The starting design is a 121-residue nanobody (VHH) that sits against a type III secretion system chaperone from Chlamydiia, using all three complementarity-determining regions (CDRs) and part of its framework. All structures, and whether each change raises or lowers binding, are computed predictions that no measurement has checked.

Target sequence: MPAHTFESLLRELSEKIQLPLESSSNNNISLKLKDNEVVLQKDSKQPFLIISFEIAEIPIGRYRENLLREALKFNALNQLHAGVFAFSKKEQKLILFEMLPFSDISADQVFSIMQLLSEKVSLWKEALNRGNTPMIDPSSQARSGGGIFGIRP

Starting nanobody: QVQLQESGGGLVQAGGSLRLSCAASGTSFDILIMGWYRQAPGKEREFVAAINIVGRTKYADSVKGRFTISRDNAKNTVYLQMNSLKPEDTAVYYCAVKGIDFGTGKPKDYWGQGTQVTVSS

Co-folded model of the target and the binder:
């Protein structure tokens, strides 16, 4: 059943993951999903849930420029994948997020999206720790039999 | 397991419209992406349109501007509104779904039985 409010969503999600969820004074919740911290926020203007992960702080330089270019390419070319990359200038951090209207989602769906985003975050964190960016393997694209909608495991 | 029920196909004159529906049912799964493929006689099955769990869409170039995909997450149902139909749109249209099986935690692909769309000139 779709959530209609931030509070009802948090209640259902708390039951699903069997952890109490405590909102902060800013209508947001932080929780740890495996090795990644996810923030769930209520949008201030519209009835949207924001799911976000901070990936890494990235200092000014050529590496940052290249990384952000690749993130924007990913956003443009992978429309069916969950997650939109963004850069927070205030915090100097690469983030991955989604915005979801409360009327269209359930707690089960939110949890699934959180897990999918967390896996992608882990991939990008690992690549960044080695000074690289995640790249689609050309040989796996050539095989094309890996799944429908252009999505690979 | 996921079961797919397609509806809305039929015969229509060129320039006309049809709306396809596909309802997904079953237990122990989440539906990540829903969409449509089509296969004309003697041709390979080709992608038409898809919509993900957050509402982002993708269309084949041949249908952009004419077809609109939409999704009702509460009903696990995907719709394909097909406008300005052309004879080359004639095909069997297959509902396709990418889900996550809660038992294995792995993505799995599901296909419908197909529904015939015929566009007369």
């Amino acid at each position: 059943m779709p959530a209609h409010t931030f509070e009802s969503l948090l209640r259902e999600l708390s039951e699903k993951i069997q952890l109490p969820l405590e909102s902060s004074s800013n209508n947001n919740i932080s929780l740890k999903l495996k090795d990644n911290e996810v923030v769930l926020q209520k949008d201030s203007k519209q009835p949207f849930l924001i799911i976000s992960f901070e990936i890494a702080e990235i200092p000014i330089g050529r590496y940052r420029e290249n990384l952000l270019r690749e993130a924007l390419k990913f956003n443009a070319l992978n429309q069916l994948h969950a997650g939109v990359f963004a850069f927070s200038k205030k915090e100097q951090k690469l983030i991955l997020f989604e915005m979801l209207p409360f009327s269209d989602i359930s707690a089960d769906q939110v949890f699934s999206i959180m897990q999918l985003l967390s896996e992608k975050v882990s991939l990008w964190k690992e690549a960044l720790n080695r000074g690289n960016t995640p790249m689609i393997d050309p040989s796996s694209q050539a095989r094309s039999g890996g799944g429908i909608f252009g999505i690979r495991p | 397991q996921v079961q797919l029920q397609e509806s809305g196909g039929g015969l229509v004159q060129a320039g006309g419209s049809l709306r396809l529906s596909c309802a997904a049912s079953g237990t122990s799964f989440d539906i990540l992406i829903m969409g449509w493929y089509r296969q004309a006689p003697g041709k390979e099955r080709e992608f038409v349109a898809a919509i993900n769990i957050v509402g982002r869409t993708k269309y084949a170039d041949s249908v952009k501007g004419r077809f609109t995909i939409s999704r009702d997450n509460a009903k696990n149902t995907v719709y394909l509104q097909m406008n300005s139909l052309k004879p080359e749109d004639t095909a069997v249209y297959y509902c396709a779904v990418k889900g996550i099986d809660f038992g294995t935690g792995k993505p799995k692909d599901y296909w419908g039985q197909g529904t015939q769309v015929t566009v007369s000139s």

Numbering is sequential along each chain and follows no antibody scheme. Binder Ile33, Tyr37, Phe47, Ala50, Ala96 and Lys98 surround Phe149 in the target's C-terminal tail. CDR2 covers target loop residue Leu80 and strand residues Glu98 and Leu100, while binder Asp30, Leu32, Ile53 and Ile100 meet the target helix bearing Gln109, Ser112, Ile113 and Leu116. Each variant is compared with its parent sequence, the best design up to that point.

The first variant is Asp30→His + Gly35→Glu, in CDR1. Asp30 hydrogen-bonds to target Ser112, and Gly35 grazes target Phe149. The pair is expected to reduce affinity and is dropped. No reliable binding pose emerges, but a lost hydrogen bond or a new charge beside the phenyl ring could be responsible.

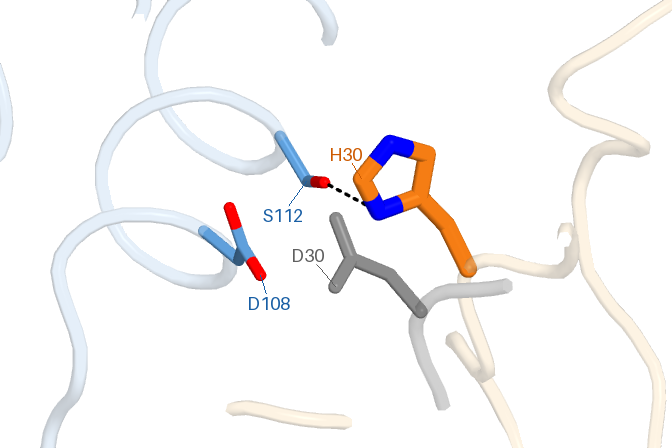
Asp30→His near target Asp108 and Ser112, with the old side chain gray, the new one orange and target residues blue. The close-ups each come from a single predicted structure, whose polar contacts are dashed; only those that persist from model to model count as bonds in the text.

Phe102→Leu alters a CDR3 residue that has no consistent contact with the target. Affinity is expected to stay about the same, and the parent sequence is kept. The leucine only brushes target Ser112, so the exchange probably neither adds nor removes much buried surface.

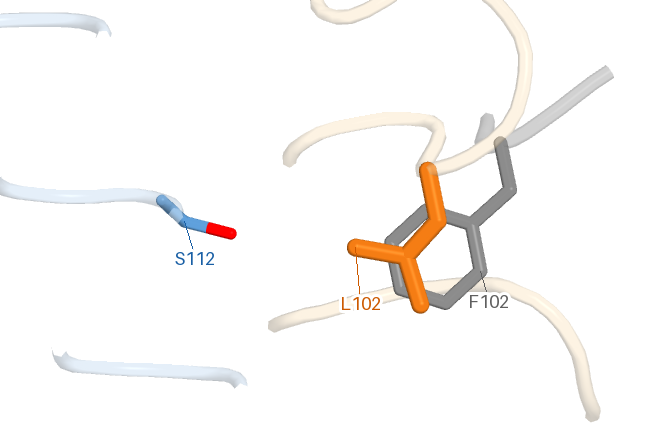
Phe102→Leu beside target Ser112.

Asn52→Glu + Arg56→Tyr changes CDR2, where Asn52 rests against target Leu80 and hydrogen-bonds to its backbone, and Arg56 forms a salt bridge with target Glu98. These mutations are expected to reduce affinity and are not retained. The pose is uncertain. Tyrosine cannot replace the salt bridge and glutamate lacks the amide's hydrogen-bond donor, so either could contribute.

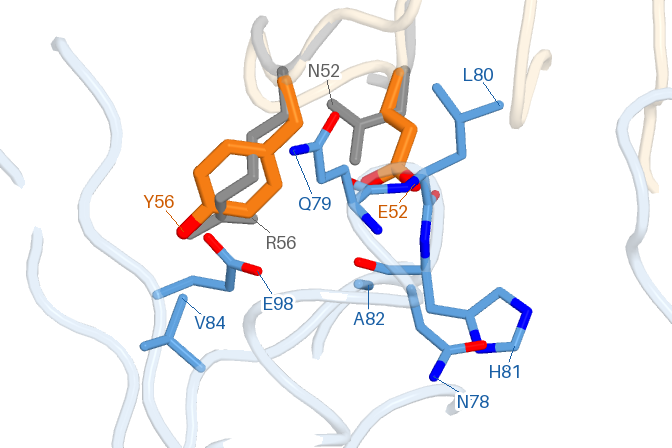
Asn52→Glu + Arg56→Tyr, overlaid on the parent's pose, with target Leu80, His81 and Glu98.

In Ile53→Thr + Arg56→Tyr, the same arginine is replaced along with an isoleucine that lies against target Gln109 and Ile113. Reduced affinity is expected, so the parent sequence stands. The new contacts are unresolved, although the missing charge pair and threonine's smaller hydrophobic surface are both plausible costs.

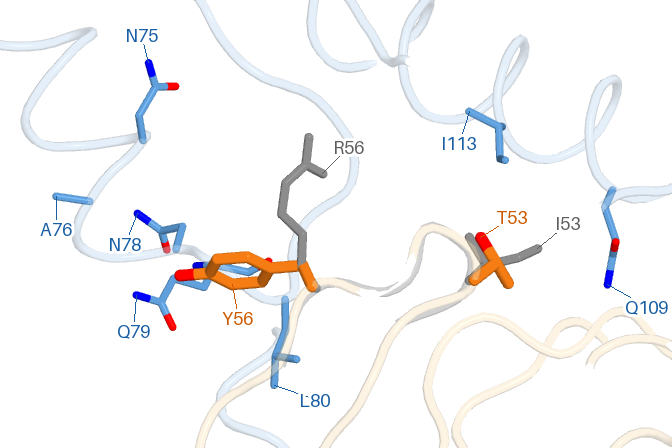
Ile53→Thr + Arg56→Tyr, overlaid on the parent's pose, with target Leu80, Gln109 and Ile113.

Asp30→Leu + Ala96→Arg replaces the hydrogen-bond partner of target Ser112 and a CDR3 alanine touching target Phe149. The variant is expected to reduce affinity and is set aside. It cannot be placed with confidence. Leucine offers no side-chain hydrogen bond, and a long, charged arginine may fit poorly where a methyl group met the ring.

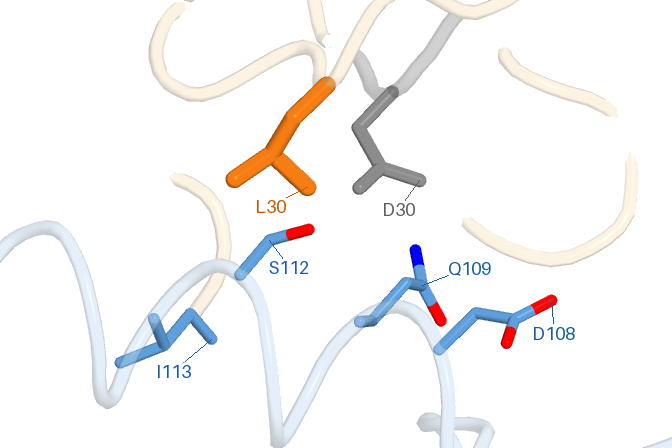
Asp30→Leu with target Asp108, Gln109, Ser112 and Ile113.

Val54→Thr + Asp109→Asn roughly preserves both side-chain shapes. Val54 contacts target Glu98 and Leu100, while Asp109 touches target Ile148 and hydrogen-bonds to its backbone. Together the mutations are expected to reduce affinity, and neither is kept. With no dependable pose, the cause is conjectural: a hydroxyl may be costly to bury beside Leu100, or a neutral amide may hold the backbone less well than a carboxylate.

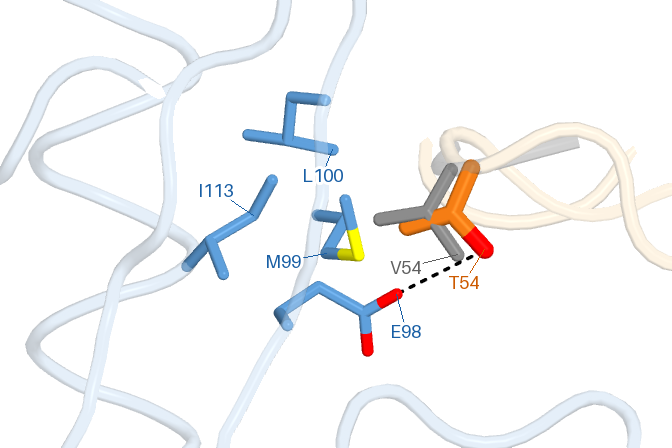
Val54→Thr with target Glu98, Met99, Leu100 and Ile113.

Thr57→Glu introduces a charge at a CDR2 position in glancing contact with target Gln79 and Leu80. It is expected to leave affinity essentially unchanged, and threonine stays. The glutamate just reaches Gln79, which suggests a peripheral site where the charge can remain solvated.

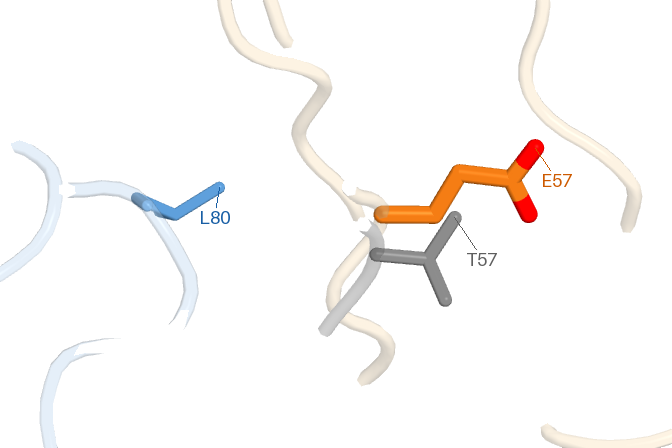
Thr57→Glu near target Leu80.

Ile33→Glu + Ile53→Val replaces two isoleucines. Ile33 lies among target Leu80, Phe149 and Ile151, and Ile53 meets target Gln109 and Ile113. A large reduction in affinity is expected, and the variant is discarded. No trustworthy pose results. Burying a carboxylate among hydrophobic side chains seems the likelier penalty, though the shorter valine may add to it.

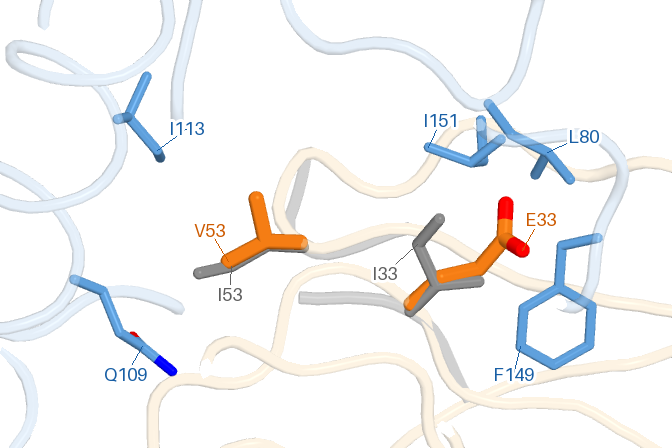
Ile33→Glu + Ile53→Val, overlaid on the parent's pose, with target Leu80, Gln109, Ile113, Phe149 and Ile151.

Val54→Arg + Ala96→Trp enlarges the valine on target Glu98 and Leu100 and the alanine on target Phe149. This pair is expected to reduce affinity sharply and is not adopted. Its binding geometry is unclear. Arginine could in principle pair with Glu98, but crowding at either site may outweigh any such attraction.

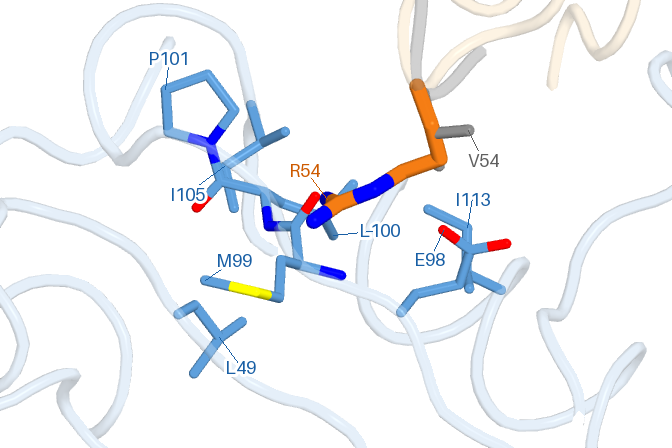
Val54→Arg, overlaid on the parent's pose, with target Glu98, Leu100 and Ile113.

Asn52→Trp + Arg56→Leu puts hydrophobic residues in place of those that bond to the target's Leu80 backbone and Glu98 carboxylate. The change is expected to reduce affinity greatly, leaving the parent sequence in place. Its contacts cannot be assigned. The indole may be too bulky so near the target loop, and leucine cannot form a salt bridge.

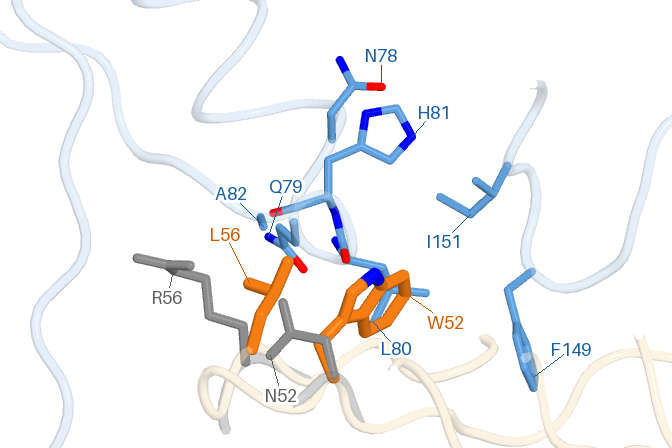
Asn52→Trp + Arg56→Leu, overlaid on the parent's pose, with target Gln79, Leu80, His81 and Phe149.

Ile53→His + Ala96→Ile alters the contacts with target Gln109 and Ile113 on the helix and Phe149 on the tail. Strongly reduced affinity is expected, and the pair is dropped. The variant has no well-defined pose. Histidine may match the helix surface poorly, and isoleucine, like arginine and tryptophan, may overfill position 96.

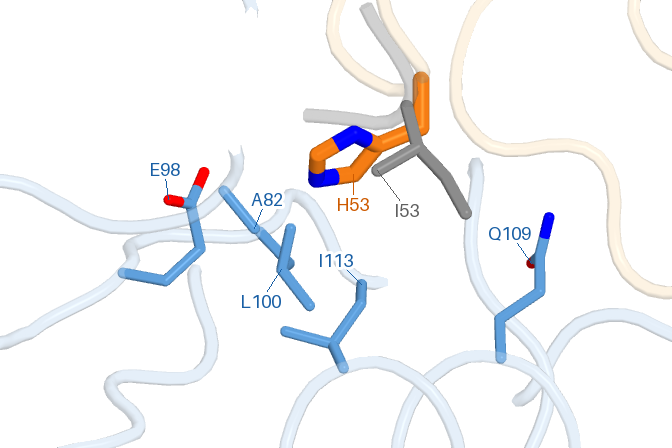
Ile53→His with target Glu98, Leu100, Gln109 and Ile113.

Pro107→Tyr replaces a CDR3 proline that makes no persistent target contact. The mutation is expected to enhance affinity, and this variant becomes the parent sequence. Tyr107 lies against target Ile151 and Pro153, and binder Phe102 now settles onto target Ser112 and Gln115. The aromatic ring probably covers more of the tail, while removing proline's backbone constraint may let CDR3 adjust toward the helix.

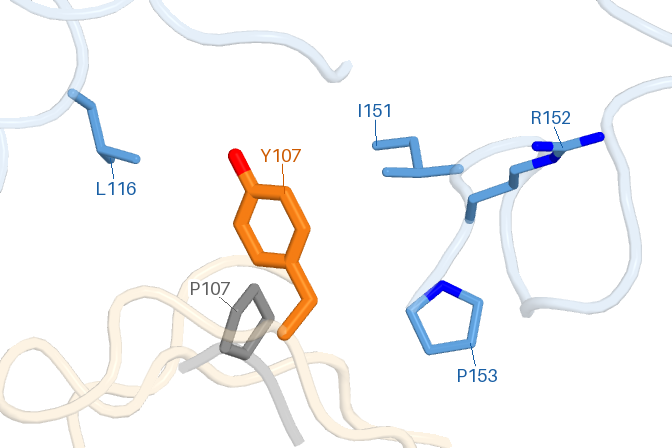
Pro107→Tyr with target Leu116, Ile151, Arg152 and Pro153.

On this background, Thr57→Arg + Asp109→Leu changes a threonine that skims target Gln79 and the aspartate that touches target Ile148 and bonds to its backbone. The combination is expected to reduce affinity substantially and is not carried forward. The pose is unreliable. Because position 57 tolerates glutamate, loss of the Asp109 hydrogen bond is the more likely cause, although the arginine cannot be excluded.

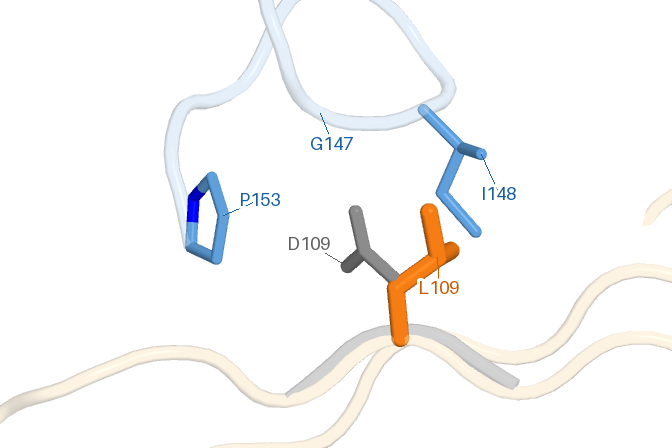
Asp109→Leu, overlaid on the parent's pose, with target Gly147, Ile148 and Pro153.

Leu32→Val + Lys58→Leu involves a CDR1 residue resting on target Leu116 and a CDR2 residue resting on target Leu80. Enhanced affinity is expected, and both mutations join Tyr107 in the parent sequence. Each new side chain keeps the same partner, so the contacts do not explain the gain. Leucine may cover Leu80 without the cost of partly burying a charge, but the two effects are not separated.

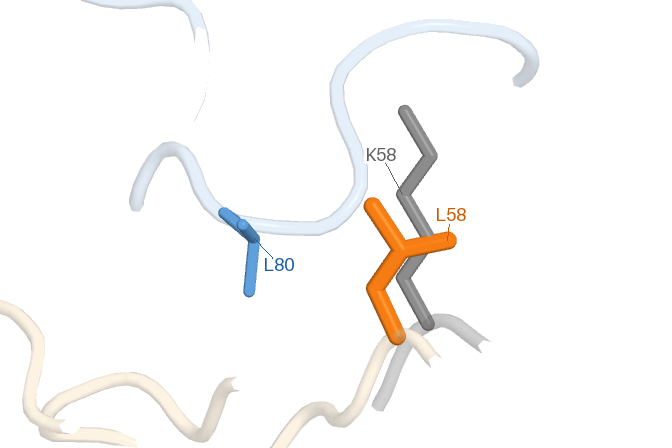
Lys58→Leu beside target Leu80.

Asn52→Ser + Lys98→Glu shortens one side chain and reverses the charge of another. In the current parent, Asn52 touches target Leu80 and hydrogen-bonds to the backbone of Gln79 and Leu80. Lys98 lies along target Ile148, Phe149 and Ile151, bonding to the Ile151 backbone. The pair is expected to enhance affinity greatly, and both mutations are kept.

Ser52 retains the Leu80 contact and backbone bond. The binder's new Glu98 touches target His81, Phe149 and Arg152, forming a hydrogen bond with His81 and a salt bridge with Arg152. Binder Ile33 and Val54 gain contacts with target His81 and Ala82, respectively. Binder Tyr37 loses its packing against target Ile148 and Phe149, and its hydrogen bond moves from the backbone of Phe149 to that of Ile148. The glutamate plausibly helps by linking the target's loop and tail, though the smaller serine may share the credit.

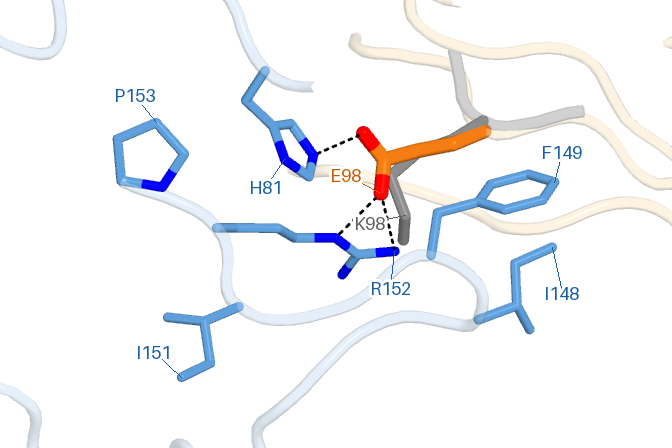
Lys98→Glu with target His81, Phe149, Ile151 and Arg152.

The best design overall is Leu32→Val + Asn52→Ser + Lys58→Leu + Lys98→Glu + Pro107→Tyr. It has a confidently modelled interface and is expected to bind far more strongly than the starting nanobody.

Final sequence: QVQLQESGGGLVQAGGSLRLSCAASGTSFDIVIMGWYRQAPGKEREFVAAISIVGRTLYADSVKGRFTISRDNAKNTVYLQMNSLKPEDTAVYYCAVEGIDFGTGKYKDYWGQGTQVTVSS

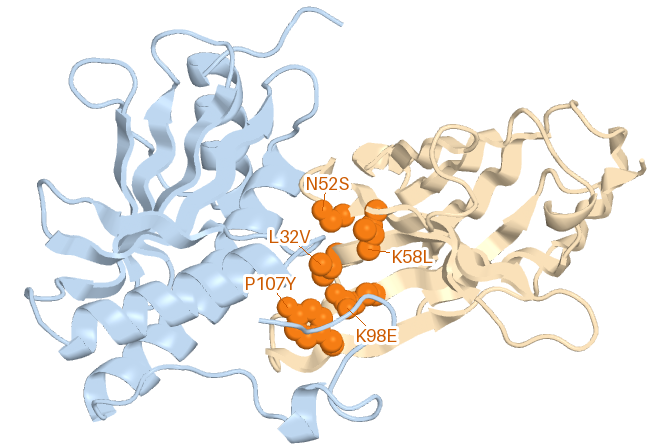
The whole final complex, with the target pale blue, the binder pale orange and side chains that differ from the start as orange spheres.

For this target, the predictions favor a close-fitting hydrophobic center. Binder Ile33, Phe47, Ala50 and Ala96 enclose target Phe149, while Leu58 and Trp111 cover target Leu80 and Ile148. Binder Val32, Ile53, Ile100 and Phe102 extend this nonpolar surface along the target helix, and Val54 reaches the strand.

Around that center, they favor complementary polar groups: binder Glu98 and Asp109 facing target Arg152, binder Arg56 facing target Glu98, and small hydrogen-bonding residues at positions 30 and 52 for target Ser112 and the Leu80 backbone. They also favor tyrosine at 107, which lies against target Arg152 in the final model and is the only mutation predicted to help when made alone.

The changes to avoid, inferred from paired mutations and so less certain individually, are acidic residues at binder positions 33 and 35, bulk at 52 and 96, polar replacements at 53 and 54, and removal of Asp30, Arg56 or Asp109.